Interviewer: The target is a DUF7716 domain-containing protein from Serratia: MEEEIKMITLKLAEVLDNPEGIDWRHALYLPSNKETWNINVLALVMDPDDVDSDEPDADPEEVKKMGYMYVLTMQDVNSVVENIREQKNIISSEELYEALMFYYRNDAFIVV

The starting minibinder is: SLEAMVDLFTRGGRESVQSPAFDRLVELVLERIKEAKAEADAGSEAAAELLWELKARLKRLKRVKRNYLQ

The two are predicted to dock like this:
Amino acid sequence: MEEEIKMITLKLAEVLDNPEGIDWRHALYLPSNKETWNINVLALVMDPDDVDSDEPDADPEEVKKMGYMYVLTMQDVNSVVENIREQKNIISSEELYEALMFYYRNDAFIVV
Amino acid sequence: SLEAMVDLFTRGGRESVQSPAFDRLVELVLERIKEAKAEADAGSEAAAELLWELKARLKRLKRVKRNYLQ
């Protein structure tokens, strides 16, 4: 078995602090209730293709069981973090979160 | 290209996501997923990589449409 752990759990702040340390083929999942989203929410990261369903937009059973939803690929997350770091030298965790939410909602990078 | 079309329609705003052309793009992506899955199941690693990309594009199209129509 090449990997014993299919799903990684960590705070969203930790994902945003170093997204390059996470497999780029994985996706970010957050709780389905968006009212609970904040920089400190627990995030799930796993391979979005680890599904048994033939449905083209199916999610892995592991994340569905926890009540989590697909948010973005880790490629997208990396692009968001790289983009805002090119705009400012000092970026707080809250600014990283706002940049992520802006991209998620608008499919465009925030301008600061 | 399909990637360029996805980018064009997701950047076109609310009017773009409401057009019949957007719905046809989603159907094209779904057709390409079916083709890539068949080839990946037959053992093609290139098709498996394409399948991953196509599924990500589908998620993006659905997210953008959902977010603009709310």

All structures and binding changes here are computed, not measured.

What does changing the binder's lysine 55 to tyrosine do?

Designer: It makes a far poorer predicted binder. The helix 3 lysine forms a salt bridge with target Asp49. Tyrosine instead meets target Pro48, Asp57 and Tyr70 and adds hydrogen bonds, which apparently cannot replace the charge pair.

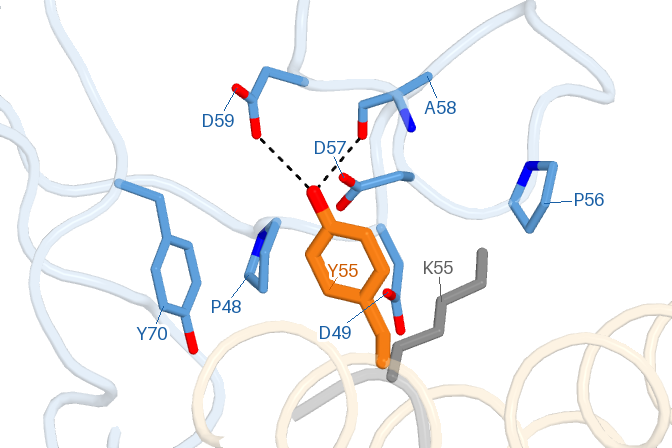
Lysine 55 to tyrosine near target Asp49, Asp57 and Tyr70, with the old side chain gray, the new orange and target residues blue. Each close-up shows one of several predicted models, with close polar atoms joined by dashes; a bond that most other predictions lack is treated as absent in the text.

Interviewer: And arginine 57 to leucine?

Designer: That is expected to enhance affinity, and becomes the running best. Neither side chain steadily touches the target from this helix 3 position, so contacts don't explain the gain.

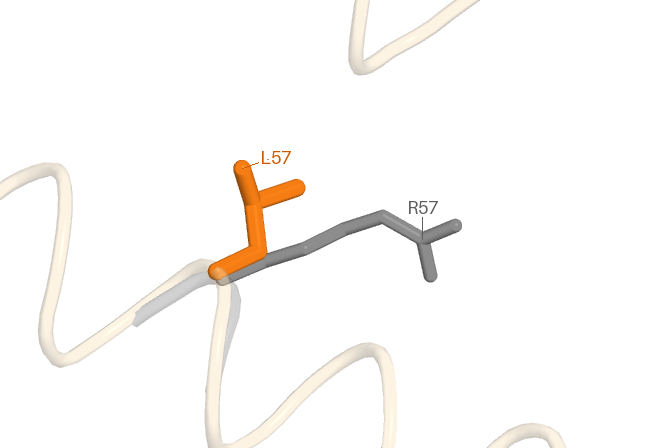
Arginine 57 to leucine, with no target residue close enough to draw.

Interviewer: Arginine 63 to leucine?

Designer: Predicted affinity falls sharply. Arginine pairs with target Asp107 and hydrogen-bonds to the backbone of target Tyr103 and Tyr104. Leucine can do neither, which may be why the mutant cannot be placed reliably.

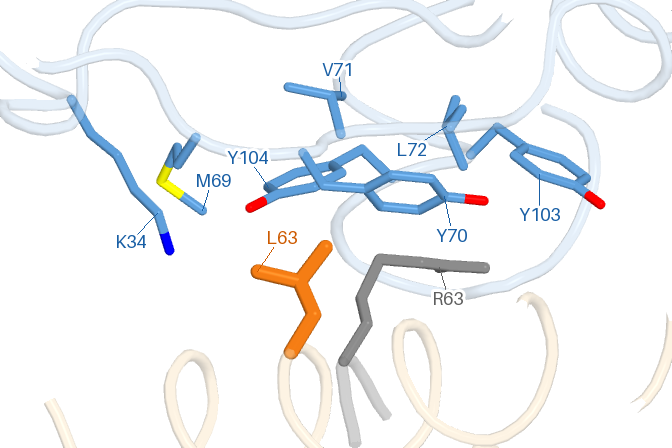
Arginine 63 to leucine beside target Leu72, Tyr103 and Tyr104.

Interviewer: What about lysine 37 to asparagine, lysine 55 to threonine and arginine 60 to lysine?

Designer: A much poorer predicted binder, with an uncertain position on the target. In the running best, Lys37 only grazes target Asp54, while Lys55 and Arg60 bridge to target Asp49 and Asp107. Disturbing those bridges is the likelier cause.

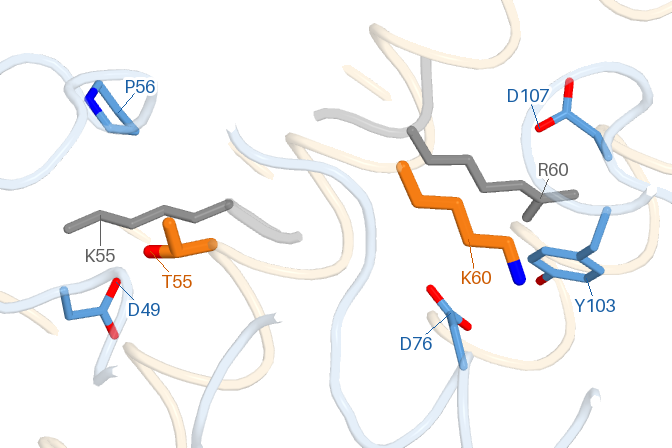
Lysine 55 to threonine and arginine 60 to lysine, near target Asp49 and Asp107.

Interviewer: Leucine 30 to tryptophan, lysine 55 to leucine and arginine 66 to tryptophan?

Designer: They are expected to reduce affinity greatly, and no dependable bound arrangement emerges. Leucine cannot keep the bridge to target Asp49, and bulky rings replace residues that brush target Pro56 and hydrogen-bond to target Tyr104. Any of these could contribute.

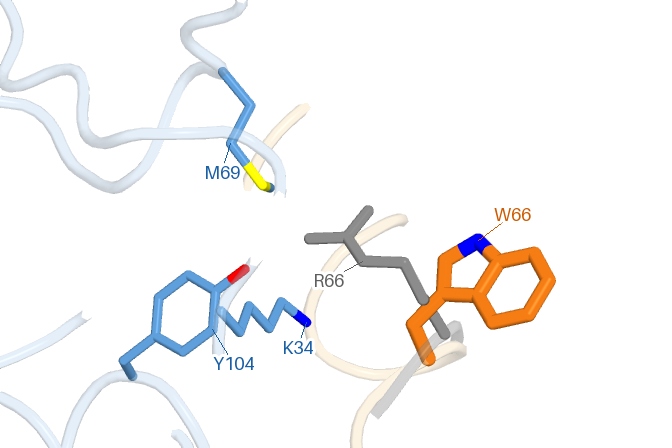
Arginine 66 to tryptophan, laid onto the earlier design's pose, near target Lys34 and Tyr104.

Interviewer: Asparagine 67 to tyrosine?

Designer: This is a far poorer predicted binder. Late in helix 3, asparagine hydrogen-bonds to the backbone of target Tyr104. Tyrosine merely skims target Arg105, and binder Arg66 loses its bond to target Tyr104, suggesting the ring fits badly.

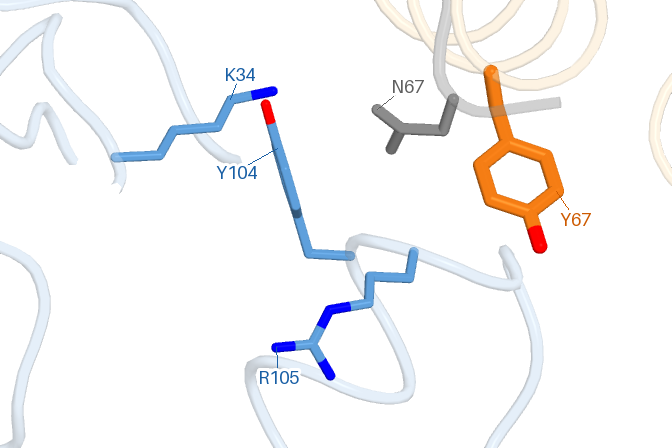
Asparagine 67 to tyrosine beside target Tyr104 and Arg105.

Interviewer: How do glutamate 3 to lysine, threonine 10 to valine and lysine 62 to arginine fare?

Designer: They give a better predicted binder, the new running best. Arg62 keeps the bridge to target Asp57, Val10 lies against target Asp107 as threonine did, and Lys3 has no steady partner. Extra positive charge may suit this acidic surface, but no mutation is isolated.

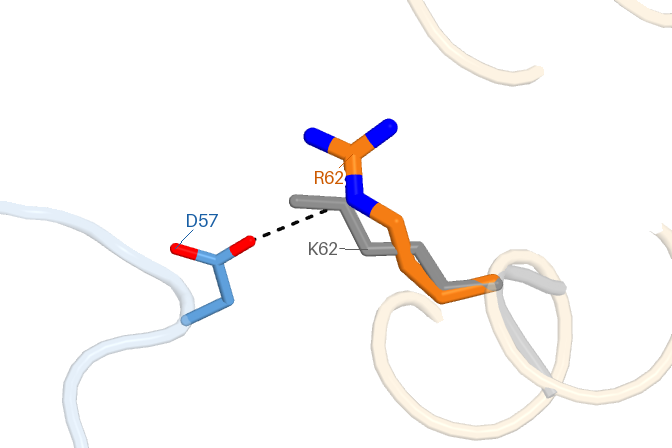
Lysine 62 to arginine beside target Asp57.

Interviewer: Phenylalanine 9 to leucine, lysine 59 to arginine and tyrosine 68 to histidine?

Designer: Expected affinity rises, and all three are carried forward. Binder Arg59 keeps lysine's contacts with target Asp57, Asp59 and Tyr70, and its broader charged group adds a hydrogen bond to the backbone of target Ala58. That plausibly helps, though the other mutations, away from steady contact, may too.

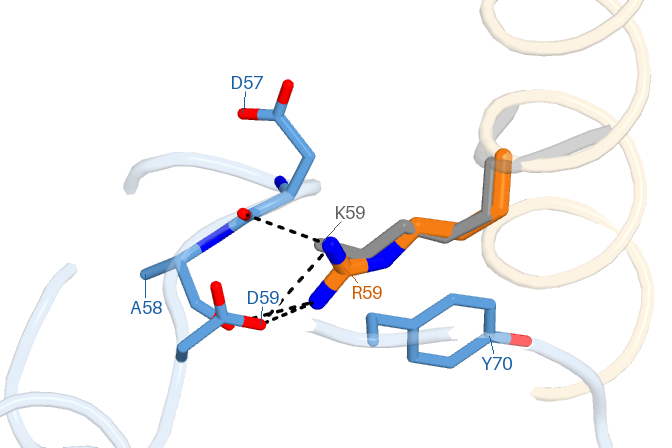
Lysine 59 to arginine among target Asp57, Ala58, Asp59 and Tyr70.

Interviewer: Leucine 8 to tyrosine?

Designer: Predicted binding is essentially unchanged, so the running best stays. Neither residue engages the target from this spot in helix 1.

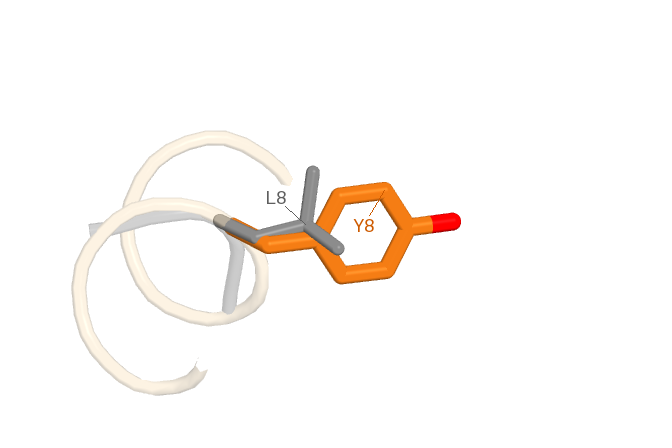
Leucine 8 to tyrosine, with no target residue within drawing range.

Interviewer: Serine 16 to isoleucine, leucine 25 to tyrosine and valine 64 to isoleucine?

Designer: These are expected to reduce affinity. Positions 16 and 25 make no lasting contact, and Ile64, like valine, rests against target Asp107. Binder Val10 loses touch with that aspartate while binder Asp7 comes close, perhaps repelling it.

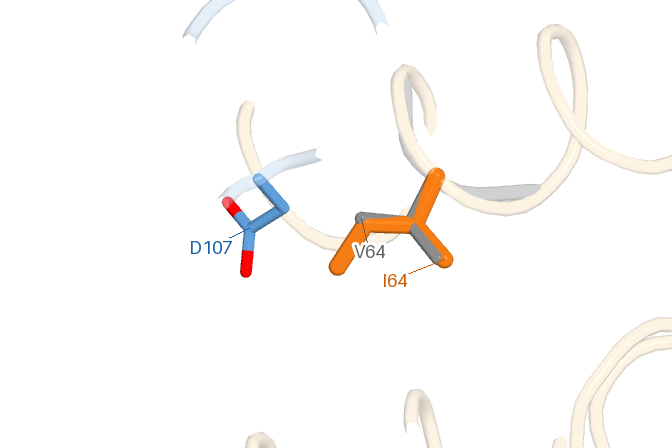
Valine 64 to isoleucine beside target Asp107.

Interviewer: And valine 64 to isoleucine with glutamine 18 to serine and glutamate 53 to tyrosine?

Designer: Again a poorer predicted binder. Loop position 18 has no steady partner, Tyr53 only brushes target Trp24 and Gln75, and Ile64 still meets target Asp107. The shared isoleucine is a suspect, although contacts show no clear cause.

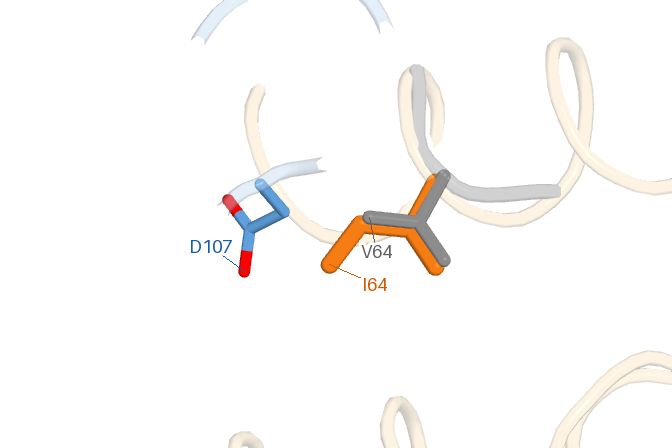
Valine 64 to isoleucine in this mutant, with target Asp107.

Interviewer: Leucine 30 to tryptophan, tryptophan 52 to leucine and arginine 62 to tyrosine?

Designer: Predicted affinity drops steeply. Binder Trp52 spreads across target Trp24, Arg25, Thr73 and Gln75 and hydrogen-bonds to that arginine's backbone, whereas leucine only touches the arginine. Tyr62 gives up the salt bridge to target Asp57. Trp30 settling against target Pro56 apparently cannot compensate.

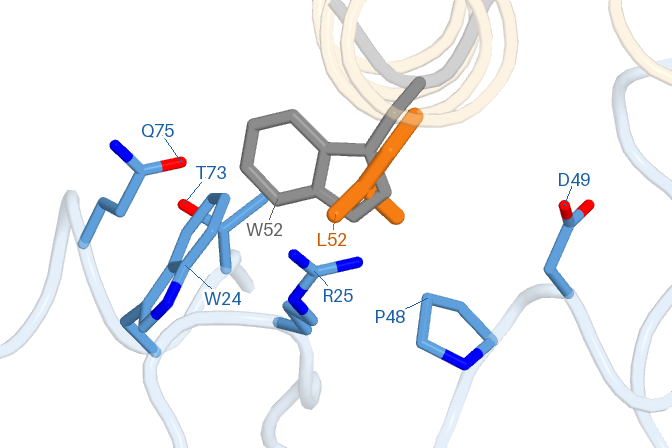
Tryptophan 52 to leucine near target Trp24, Arg25, Thr73 and Gln75.

Interviewer: What about arginine 59 to methionine, arginine 63 to lysine and valine 64 to isoleucine?

Designer: The mutant is a much poorer predicted binder, and it shifts on the target. Lys63 and Ile64 keep their predecessors' partners. Met59 trades backbone hydrogen bonds and the bridge to target Asp59 for nonpolar contact with target Pro48 and Val51, a plausible but unproven cause.

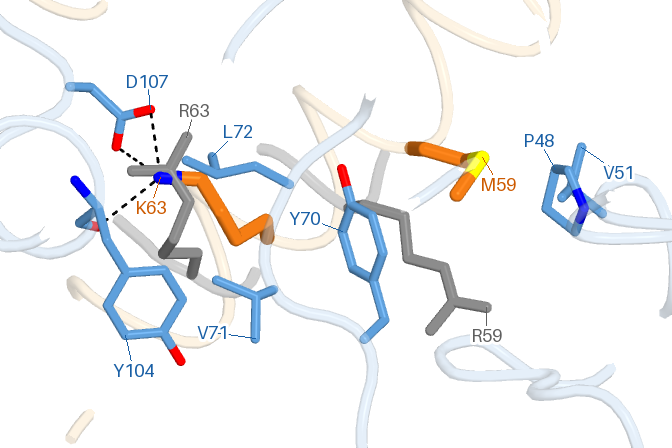
Arginine 63 to lysine and arginine 59 to methionine, near target Pro48, Tyr70, Tyr104 and Asp107.

Interviewer: Leucine 30 to serine, lysine 55 to glutamate and arginine 60 to glutamine?

Designer: A large loss of affinity is expected, and the binder's placement is unreliable. Leu30 had only slight contact with target Pro56. More tellingly, glutamate would probably repel target Asp49, and neutral glutamine cannot form a salt bridge with target Asp107.

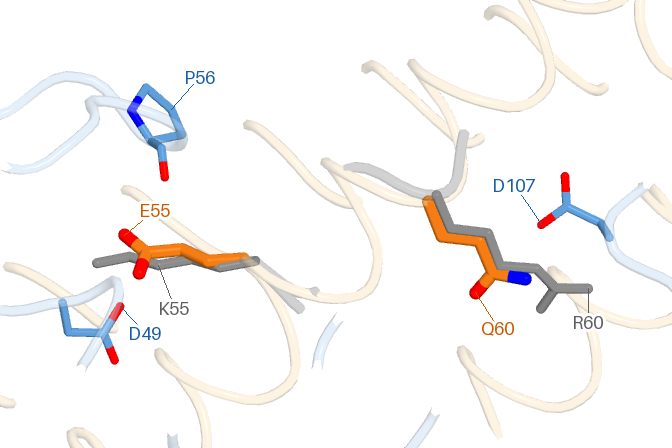
Lysine 55 to glutamate and arginine 60 to glutamine, near target Asp49, Pro56 and Asp107.

Interviewer: Glycine 12 to isoleucine, leucine 25 to tyrosine and glutamate 53 to tyrosine?

Designer: Together they are expected to enhance affinity, giving a new running best. Tyr53 now lies against target Gln75 and hydrogen-bonds to it, and binder Lys3 reaches target Asp76, while binder Val64 and Asn67 lose contacts. Ile12 and Tyr25 stay off the interface. Each tyrosine also appears in a poorer predicted binder, so context seems to matter.

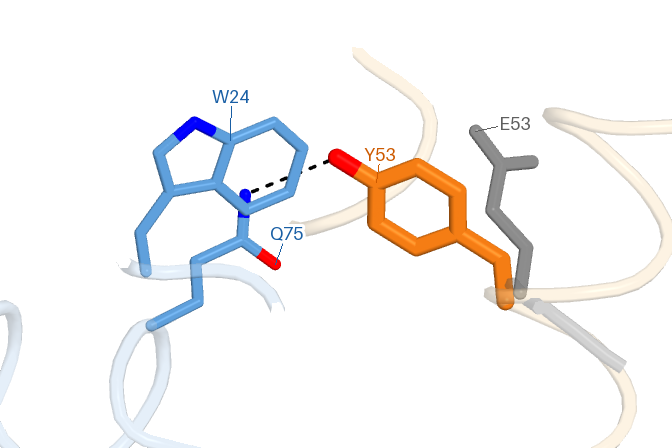
Glutamate 53 to tyrosine beside target Trp24 and Gln75.

Interviewer: Serine 1 to asparagine?

Designer: Expected affinity stays about level, and serine is kept. At the binder's tip, neither residue holds on to the target.

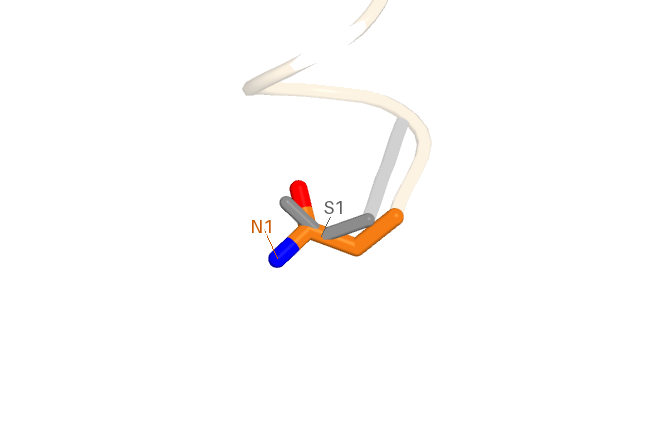
Serine 1 to asparagine, with no target residue near enough to show.

Interviewer: Valine 10 to tyrosine, isoleucine 33 to glutamine and arginine 60 to lysine?

Designer: That makes a far poorer predicted binder. Arg60 links target Asp76, Tyr103 and Asp107, whereas lysine's smaller charged group keeps only Asp76. Binder Tyr10 and Gln33 also have looser contact with target Asp107 and Pro56, respectively, so the cost may be shared.

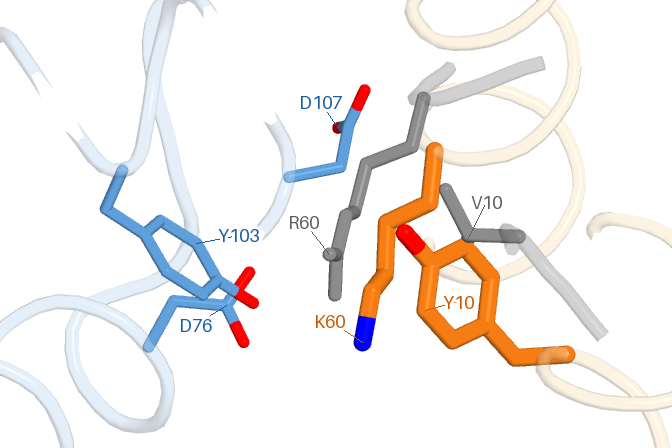
Arginine 60 to lysine and valine 10 to tyrosine, near target Asp76, Tyr103 and Asp107.

Interviewer: Which design is best overall?

Designer: The running best that adds Ile12, Tyr25 and Tyr53 to the earlier Lys3, Leu9, Val10, Leu57, Arg59, Arg62 and His68. It is a far better predicted binder than the start, with a confidently modelled interface.

Its sequence is: SLKAMVDLLVRIGRESVQSPAFDRYVELVLERIKEAKAEADAGSEAAAELLWYLKALLRRLRRVKRNHLQ

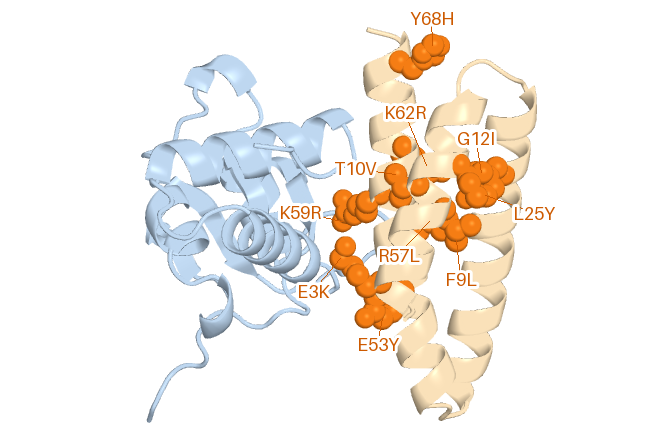
The final complex, with the target pale blue, the binder pale orange and side chains that differ from the start as orange spheres.

Interviewer: So what does this target want from a binder?

Designer: The predictions favor a positively charged helix 3 facing the target's aspartates. Binder Lys55 pairs with target Asp49, Arg59 with target Asp59, Arg62 with target Asp57, Arg60 with target Asp76 and Asp107, and Arg63 with target Asp107. Arginine seems especially suited to 59, 60 and 63, where it also makes hydrogen bonds. From helix 1, Lys3 and Arg14 add bridges to target Asp76 and Asp107.

They also favor a large aromatic, tryptophan, at binder position 52, a hydrogen-bonding tyrosine at 53 in a suitable context, and nonpolar Val10 and Ile33 against target Asp107 and Pro56.

They argue most directly against losing the charge at binder positions 55 or 63 and against tyrosine at 67. Shrinking Trp52, replacing Arg60 and putting isoleucine at 64 also look unfavorable, though that evidence comes only from combined mutations.